The starting design was a helical minibinder of 85 residues, directed against the molybdopterin synthase catalytic subunit from Pseudomonadota. In the model it had no well-defined position on the target.

Target sequence: MQGATIHSWLNISIFEHDFDLGVEEHNLRTQDIDNNGALVAFQGMVRVFDQAIALKSLFIEHMPLVTEKEIGKIAILARKNWNISQCRIIHRVGMLAKNEKIMLIIVTAKHRSEAFNAAQFIMDYLKTAAPFWKREFFEDGSSIWVEPKTSDTIAAARW

Starting design: DDDDEFDDEEFERIIAAFKKIAIKAKGKYDYSERKNESPNSILKAVGIDFEEFAEFWEELDKEDPKLAGIFLELFKDFMAYVRKR

In silico complex, binder last:
Amino acid sequence: MQGATIHSWLNISIFEHDFDLGVEEHNLRTQDIDNNGALVAFQGMVRVFDQAIALKSLFIEHMPLVTEKEIGKIAILARKNWNISQCRIIHRVGMLAKNEKIMLIIVTAKHRSEAFNAAQFIMDYLKTAAPFWKREFFEDGSSIWVEPKTSDTIAAARW
Amino acid sequence: DDDDEFDDEEFERIIAAFKKIAIKAKGKYDYSERKNESPNSILKAVGIDFEEFAEFWEELDKEDPKLAGIFLELFKDFMAYVRKR
Repeated sequence: MQGATIHSWLNISIFEHDFDLGVEEHNLRTQDIDNNGALVAFQGMVRVFDQAIALKSLFIEHMPLVTEKEIGKIAILARKNWNISQCRIIHRVGMLAKNEKIMLIIVTAKHRSEAFNAAQFIMDYLKTAAPFWKREFFEDGSSIWVEPKTSDTIAAARW
Repeated sequence: DDDDEFDDEEFERIIAAFKKIAIKAKGKYDYSERKNESPNSILKAVGIDFEEFAEFWEELDKEDPKLAGIFLELFKDFMAYVRKR
């Protein structure tokens, strides 16, 4: 694990397999009970329908090591700004079917405003700063590599 | 002028490799069949060792995080360019 920084409050995973929100919430909520007053979780899923051509699946790549470190920097900034207690970030890669879970962010904090702000901050920055590449496959057999969206850049810039 | 940091030579070599890839992409080499491939596969096809790239990136990030960020954005732009062709 050369160059990786391990923090007791931060757990980042990137893998292909599925995950369980209930298990992840339970594990995080029961650590550091004395400092938790709020928990915010966000789970993203592959959308079912977007345009005239229905989405079939989503393929996601990352750059091993680099992506994890960039996500870590985002989480560390969130802790600096809102003094969050624990943070769990999961992002899946590989081929994902419609309505499958893509990613999970769980943040705990002493108060709800800190938890909400930190979760929103991490989500907004993750979409633009961490190197992920997404390819959409459609029911008609076509596919595209998704380009970065201006709305994601605007959302990150508000911070 | 020695404010040009440590590992400037390695940075210039990687920039030169990206320039060579861009020139190759503009030439007769047809990337249209490669737009379905992963970033790692595309890099290997043009002679870049992805593992060494990641290690260089990590060292650059330790020494100059702003420059590492710029370099990462260049790589992301390169992938977008290759996939549009």

All structures and binding outcomes described here were computational estimates, and none was measured. Every swap was made in the binder, and each variant was compared with the parent sequence, meaning the best design up to that step.

## Step 1: A54->V

A54 lay in the binder's third helix and, with the design unplaced, had no identifiable partner. Changing it to valine was expected to enhance affinity, and the variant became the parent sequence. The binder now took up a defined position, with V54 against L65 and V66 of the target. The larger, branched side chain probably fitted this hydrophobic patch better than alanine's methyl group.

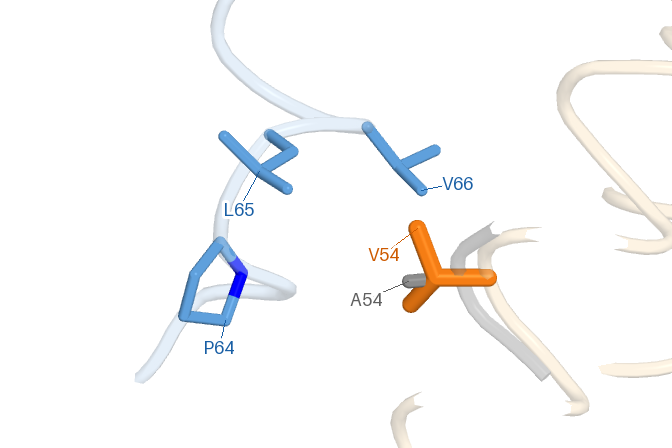
A54->V beside target P64, L65 and V66, with the old side chain in gray, the new one in orange and target residues in blue. Dashes in these pictures mark polar contacts in a single prediction; the text counts only contacts that most of the models share.

## Step 2: E37->K and F75->L

Loop residue E37 only grazed target W145, whereas F75, in the fourth helix, rested on target M63 and W133. The variant was expected to be a much weaker binder and was discarded. It could no longer be placed reliably. Leucine may have been a poor substitute for a flat ring between methionine and tryptophan, although the charge reversal at position 37 could also have contributed.

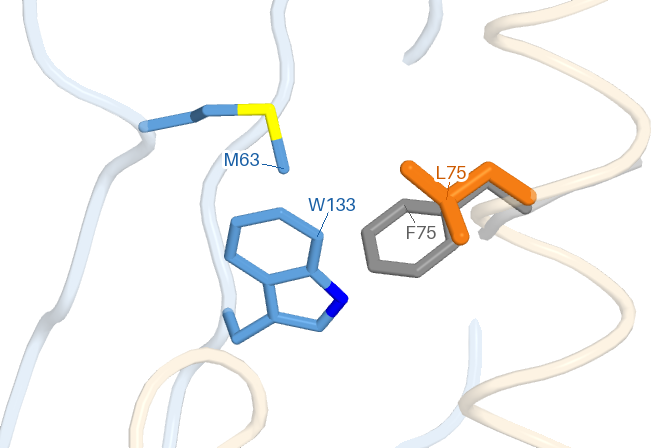
F75->L with target M63 and W133.

## Step 3: E37->Y and L72->D

E37, at the edge of target W145, became tyrosine, while aspartate replaced L72, which lay against target V66, E70 and P131. A large reduction in affinity was expected, so the parent sequence stayed. No dependable binding position emerged. Aspartate would have put a negative charge beside E70 and among nonpolar groups, a plausible cause, though it was not tested apart from the tyrosine.

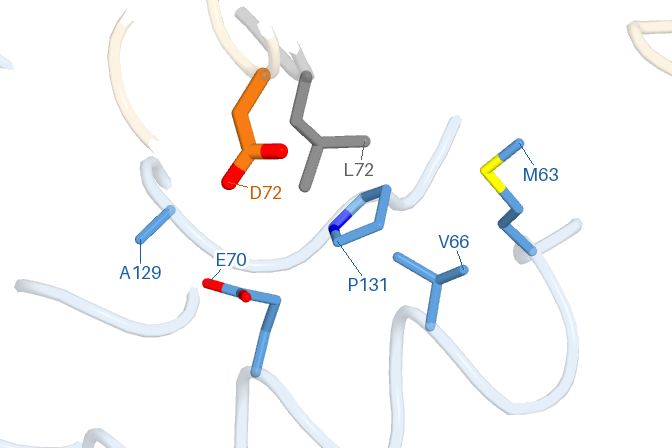
L72->D, laid onto the parent's pose, with target M63, V66, E70, A129 and P131.

## Step 4: N36->Y and F53->W

N36, in a binder loop, leaned on target R135 and hydrogen-bonded to W145, while F53 in the third helix contacted target M63. Together the swaps were expected to reduce affinity sharply, and neither was kept. The model lost its defined arrangement. Both side chains had grown, so crowding at either site was possible, as was loss of the asparagine's hydrogen bond.

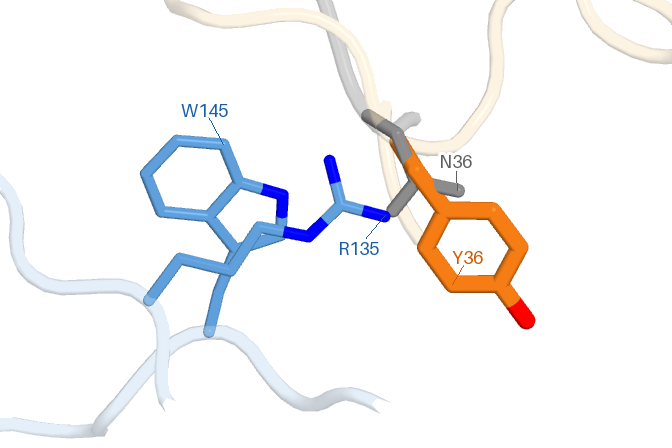
N36->Y with target R135 and W145.

## Step 5: N36->D and F50->V

Here aspartate replaced N36, the partner of target R135 and W145, and valine replaced F50, which covered target M63 and P64. The result was expected to be a far weaker binder and was set aside. Its placement was again uncertain. Aspartate might have suited the nearby arginine, but it lacks the amide's hydrogen-bond donor, and valine offers less surface than phenylalanine. Either change could have been responsible.

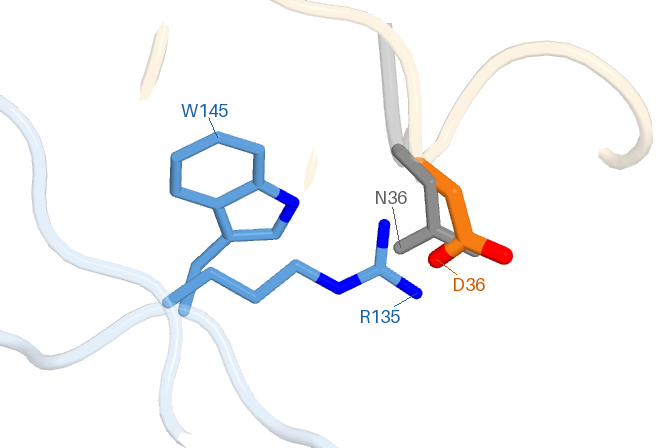
N36->D with target R135 and W145.

## Step 6: W57->Y and E58->F

Both positions lay in the third helix, where W57 spanned target V66, K69 and E70, and E58 just reached K69. This variant was expected to be a stronger binder and became the parent sequence. Y57 kept the tryptophan's partners and added a hydrogen bond to E70, while F58 settled against target L65 and K69. The tyrosine hydroxyl suited a carboxylate, and the phenyl ring suited leucine and the aliphatic stem of lysine. These gains apparently outweighed the loss of binder N36's hydrogen bond to W145 and binder K84's salt bridge with E147.

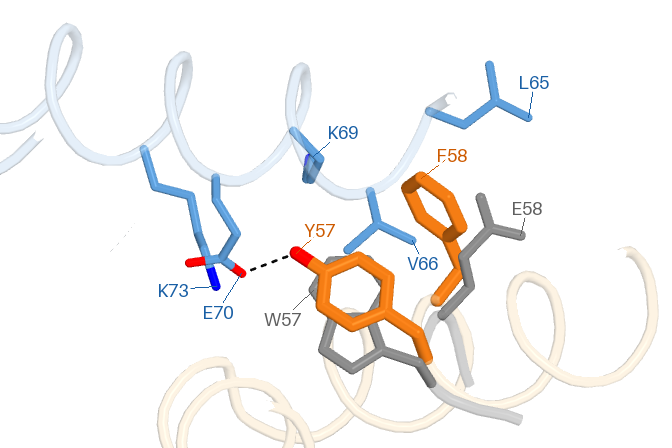
W57->Y and E58->F with target L65, V66, K69, E70 and K73.

## Step 7: Y57->T and R83->V

Y57 lay across target V66, K69 and E70, hydrogen-bonding to the last, and R83 in the fourth helix rested on target W145. Affinity was expected to fall steeply with these swaps, which were not retained. The binder had no settled position. Threonine carries a hydroxyl but was probably too short to stand in for tyrosine, and valine lacks arginine's reach and charge.

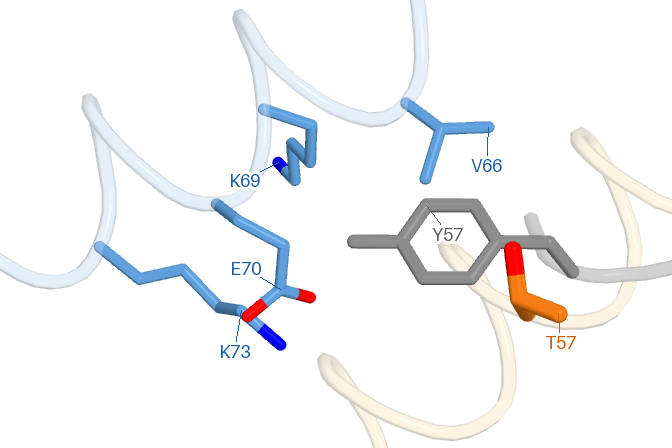
Y57->T, laid onto the parent's pose, with target V66, K69, E70 and K73.

## Step 8: L72->A and K84->R

In the fourth helix, L72 contacted target V66 and E70, and K84 had no consistent partner. The pair was expected to enhance affinity and was carried forward. A72 touched only E70, and R84 formed a salt bridge with target E147. Binder N36 regained its hydrogen bond to W145, and backbone hydrogen bonds appeared between binder P65 and target K73 and between binder K76 and target W133, although V54 lost contact with V66. Alanine may have let the helix sit closer while arginine secured its end, but their contributions were not separated.

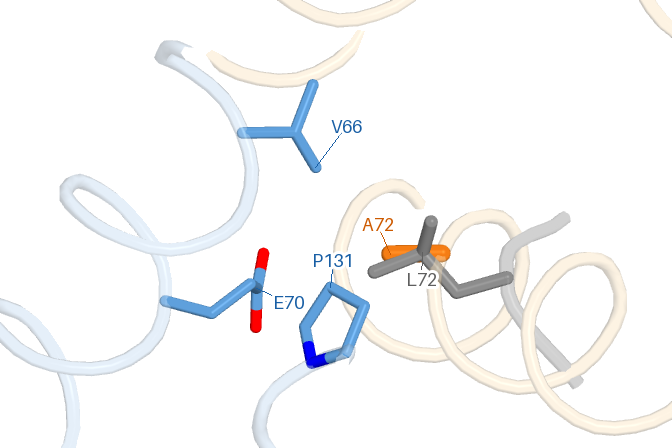
L72->A with target V66, E70 and P131.

## Step 9: E73->K and R83->E

These swaps reversed the charges of binder E73, which brushed target T128, and binder R83, which now paired with target E61 as well as resting on W145. The variant was expected to be a much weaker binder and was dropped. The new lysine only skimmed T128 and A129. E83 still contacted W145, but the salt bridge was gone, as was N36's hydrogen bond to W145. Added contacts from V54 to V66 and from R84 to E147 did not compensate. An acid facing E61 was the likelier cause.

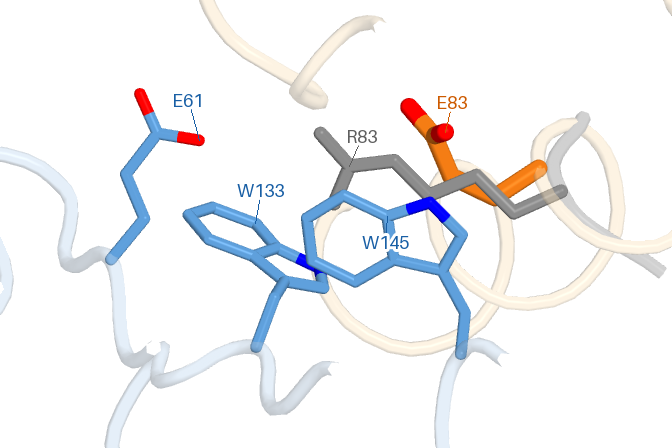
R83->E with target E61, W133 and W145.

## Step 10: K35->F and F75->N

Loop residue K35 had only marginal contact with target W145, while F75 sat on target M63 and W133. The swaps were expected to reduce affinity greatly, leaving the parent sequence in place. No reliable complex was obtained. As in step 2, removing the ring at position 75 coincided with loss of placement, which suggested that this nonpolar site needed it, although both variants also carried a loop swap.

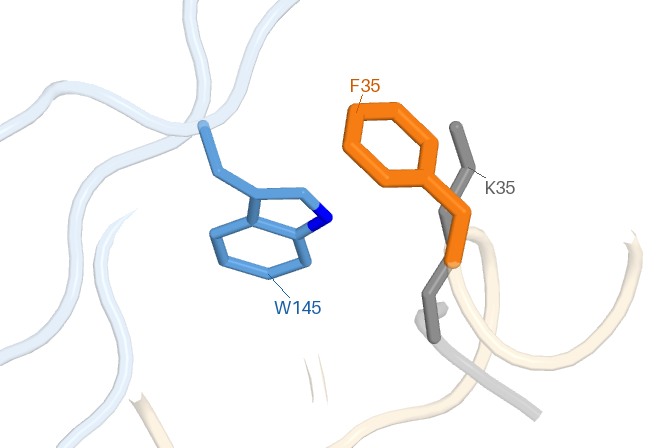
K35->F, laid onto the parent's pose, with target W145.

## Step 11: F50->T and G69->S

F50 covered target M63 and P64, and G69 in the fourth helix lay just within reach of target E70 and K73. Expected affinity was essentially unchanged, and the swaps were not adopted. T50 had no stable partner, while S69 hydrogen-bonded to both E70 and K73. The new bonds may have offset the lost packing, or both effects may have been small.

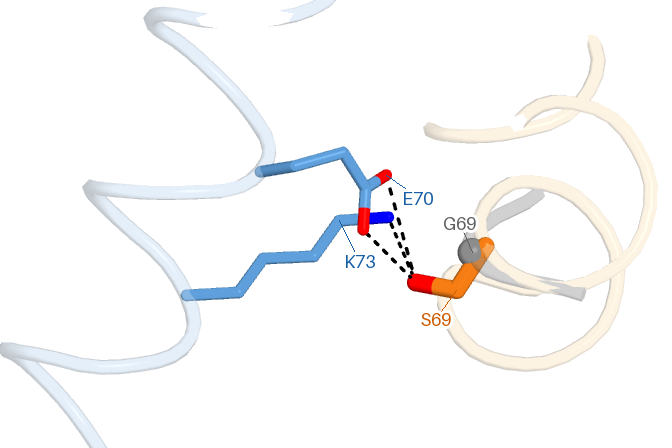
G69->S with target E70 and K73.

## Step 12: G69->Y

Tyrosine alone replaced G69, the light contact near target E70 and K73. The variant was expected to bind about as well as the parent sequence, which was retained. Y69 lay against target E70 and A129, and binder D61 no longer sat near the like charge of E70. However, A72 lost its contact with E70, and K76 its backbone hydrogen bond to W133. The ring seemed to trade existing contacts for new ones.

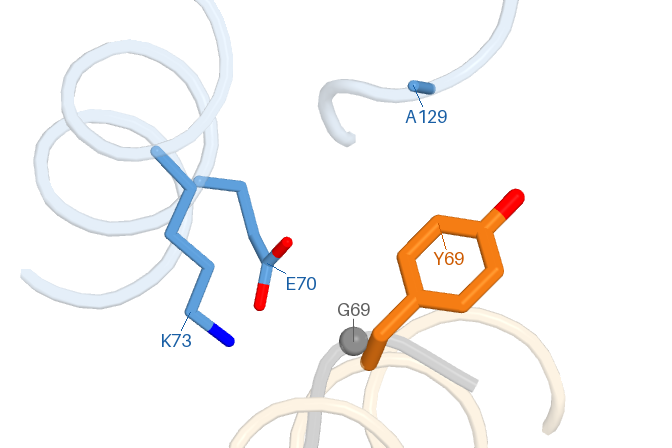
G69->Y with target E70, K73 and A129.

## Step 13: F11->E and R83->M

F11, in the first helix, had no regular contact with the target, whereas R83 engaged target E61 and W145. A weaker binder was expected, and the variant was rejected. E11 stayed clear of the interface, and M83 contacted W133 and W145 but could not pair with E61. The shifts around N36, V54 and R84 seen in step 9 recurred. The milder penalty here was consistent with a neutral residue losing the salt bridge without adding repulsion, though E11 might also have disturbed the binder's fold.

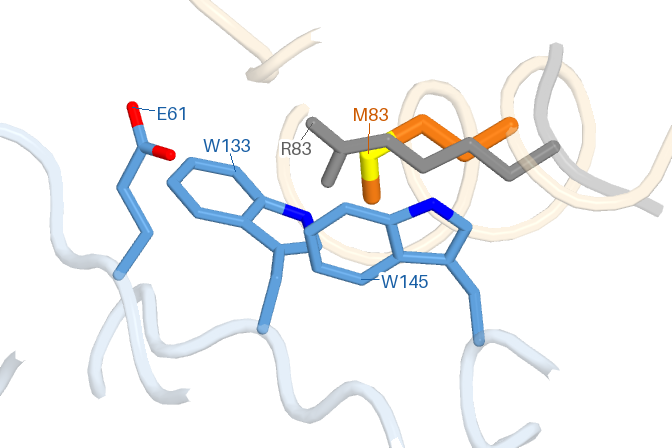
R83->M with target E61, W133 and W145.

## Step 14: F50->P and G69->S

Proline replaced F50, which lay on target M63 and P64, and serine again replaced G69 beside target E70 and K73. This combination was expected to enhance affinity and became the parent sequence. S69 hydrogen-bonded to both residues, P50 had no lasting target contact, and V54 returned to V66. The variant differed from that of step 11 only in having proline for threonine. Proline's own contacts did not explain the advantage, but it may have stiffened the start of the third helix.

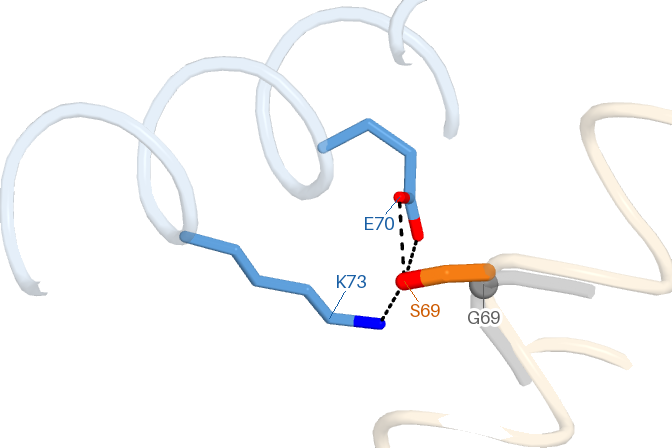
G69->S with target E70 and K73.

## Step 15: Y57->I and M79->F

Y57 contacted target V66 and K69 and hydrogen-bonded to E70, and M79 in the fourth helix lay on target W133. Affinity was expected to be greatly reduced, and the parent sequence stood. The variant lacked a well-defined position. Isoleucine offered neither ring nor hydroxyl, and a rigid phenylalanine may have fitted W133 less well than flexible methionine. Either could account for the result.

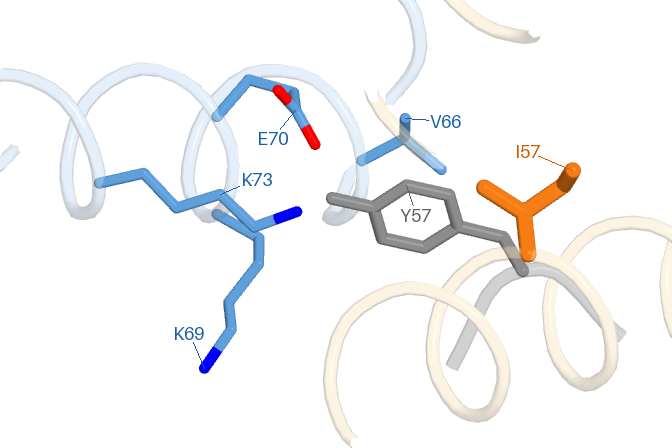
Y57->I, laid onto the parent's pose, with target V66, K69, E70 and K73.

## Final design and target preferences

The best design came from step 14 and carried F50->P, A54->V, W57->Y, E58->F, G69->S, L72->A and K84->R. It had a confidently modelled interface and was expected to be a much stronger binder than the starting design.

Final sequence: DDDDEFDDEEFERIIAAFKKIAIKAKGKYDYSERKNESPNSILKAVGIDPEEFVEFYFELDKEDPKLASIFAELFKDFMAYVRRR

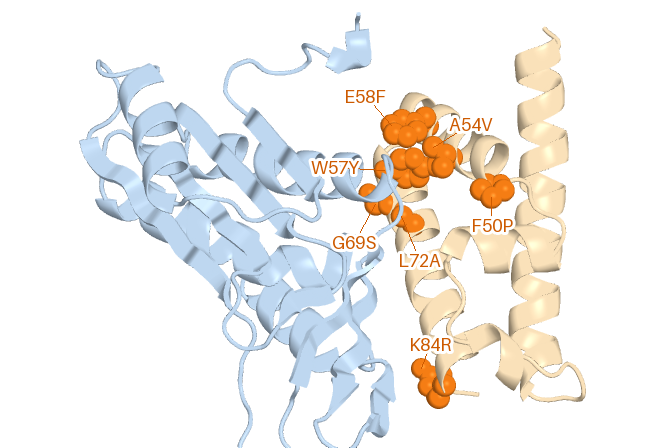
The final complex, with the target in pale blue, the binder in pale orange and side chains that differ from the start as orange spheres.

The predictions favored an interface carried by the binder's third and fourth helices. Target L65, V66 and the stem of K69 suited valine at binder position 54 and aromatic rings at 57 and 58. Target M63 and W133 were covered by binder F53, F75 and M79, with P39 and K76 also on W133. Only the valine's benefit was shown by a single swap.

Around these patches, the predictions favored complementary polar groups. Binder Y57 and S69 offered hydroxyls to target E70, binder D61 paired with target K69 and K73, and arginines at 83 and 84 met target E61 and E147. Binder N36 hydrogen-bonded to target R135 and W145. Alanine sufficed at position 72, and position 50 needed no target contact, with proline preferred to threonine alongside S69.

Changes to avoid, all inferred from paired swaps, were removing the ring at 57 or 75, placing an acid at 72 or 83, and giving up the positive charge at 83. Replacing N36 or adding bulk at 53 or 79 also appeared only in variants expected to be much weaker binders.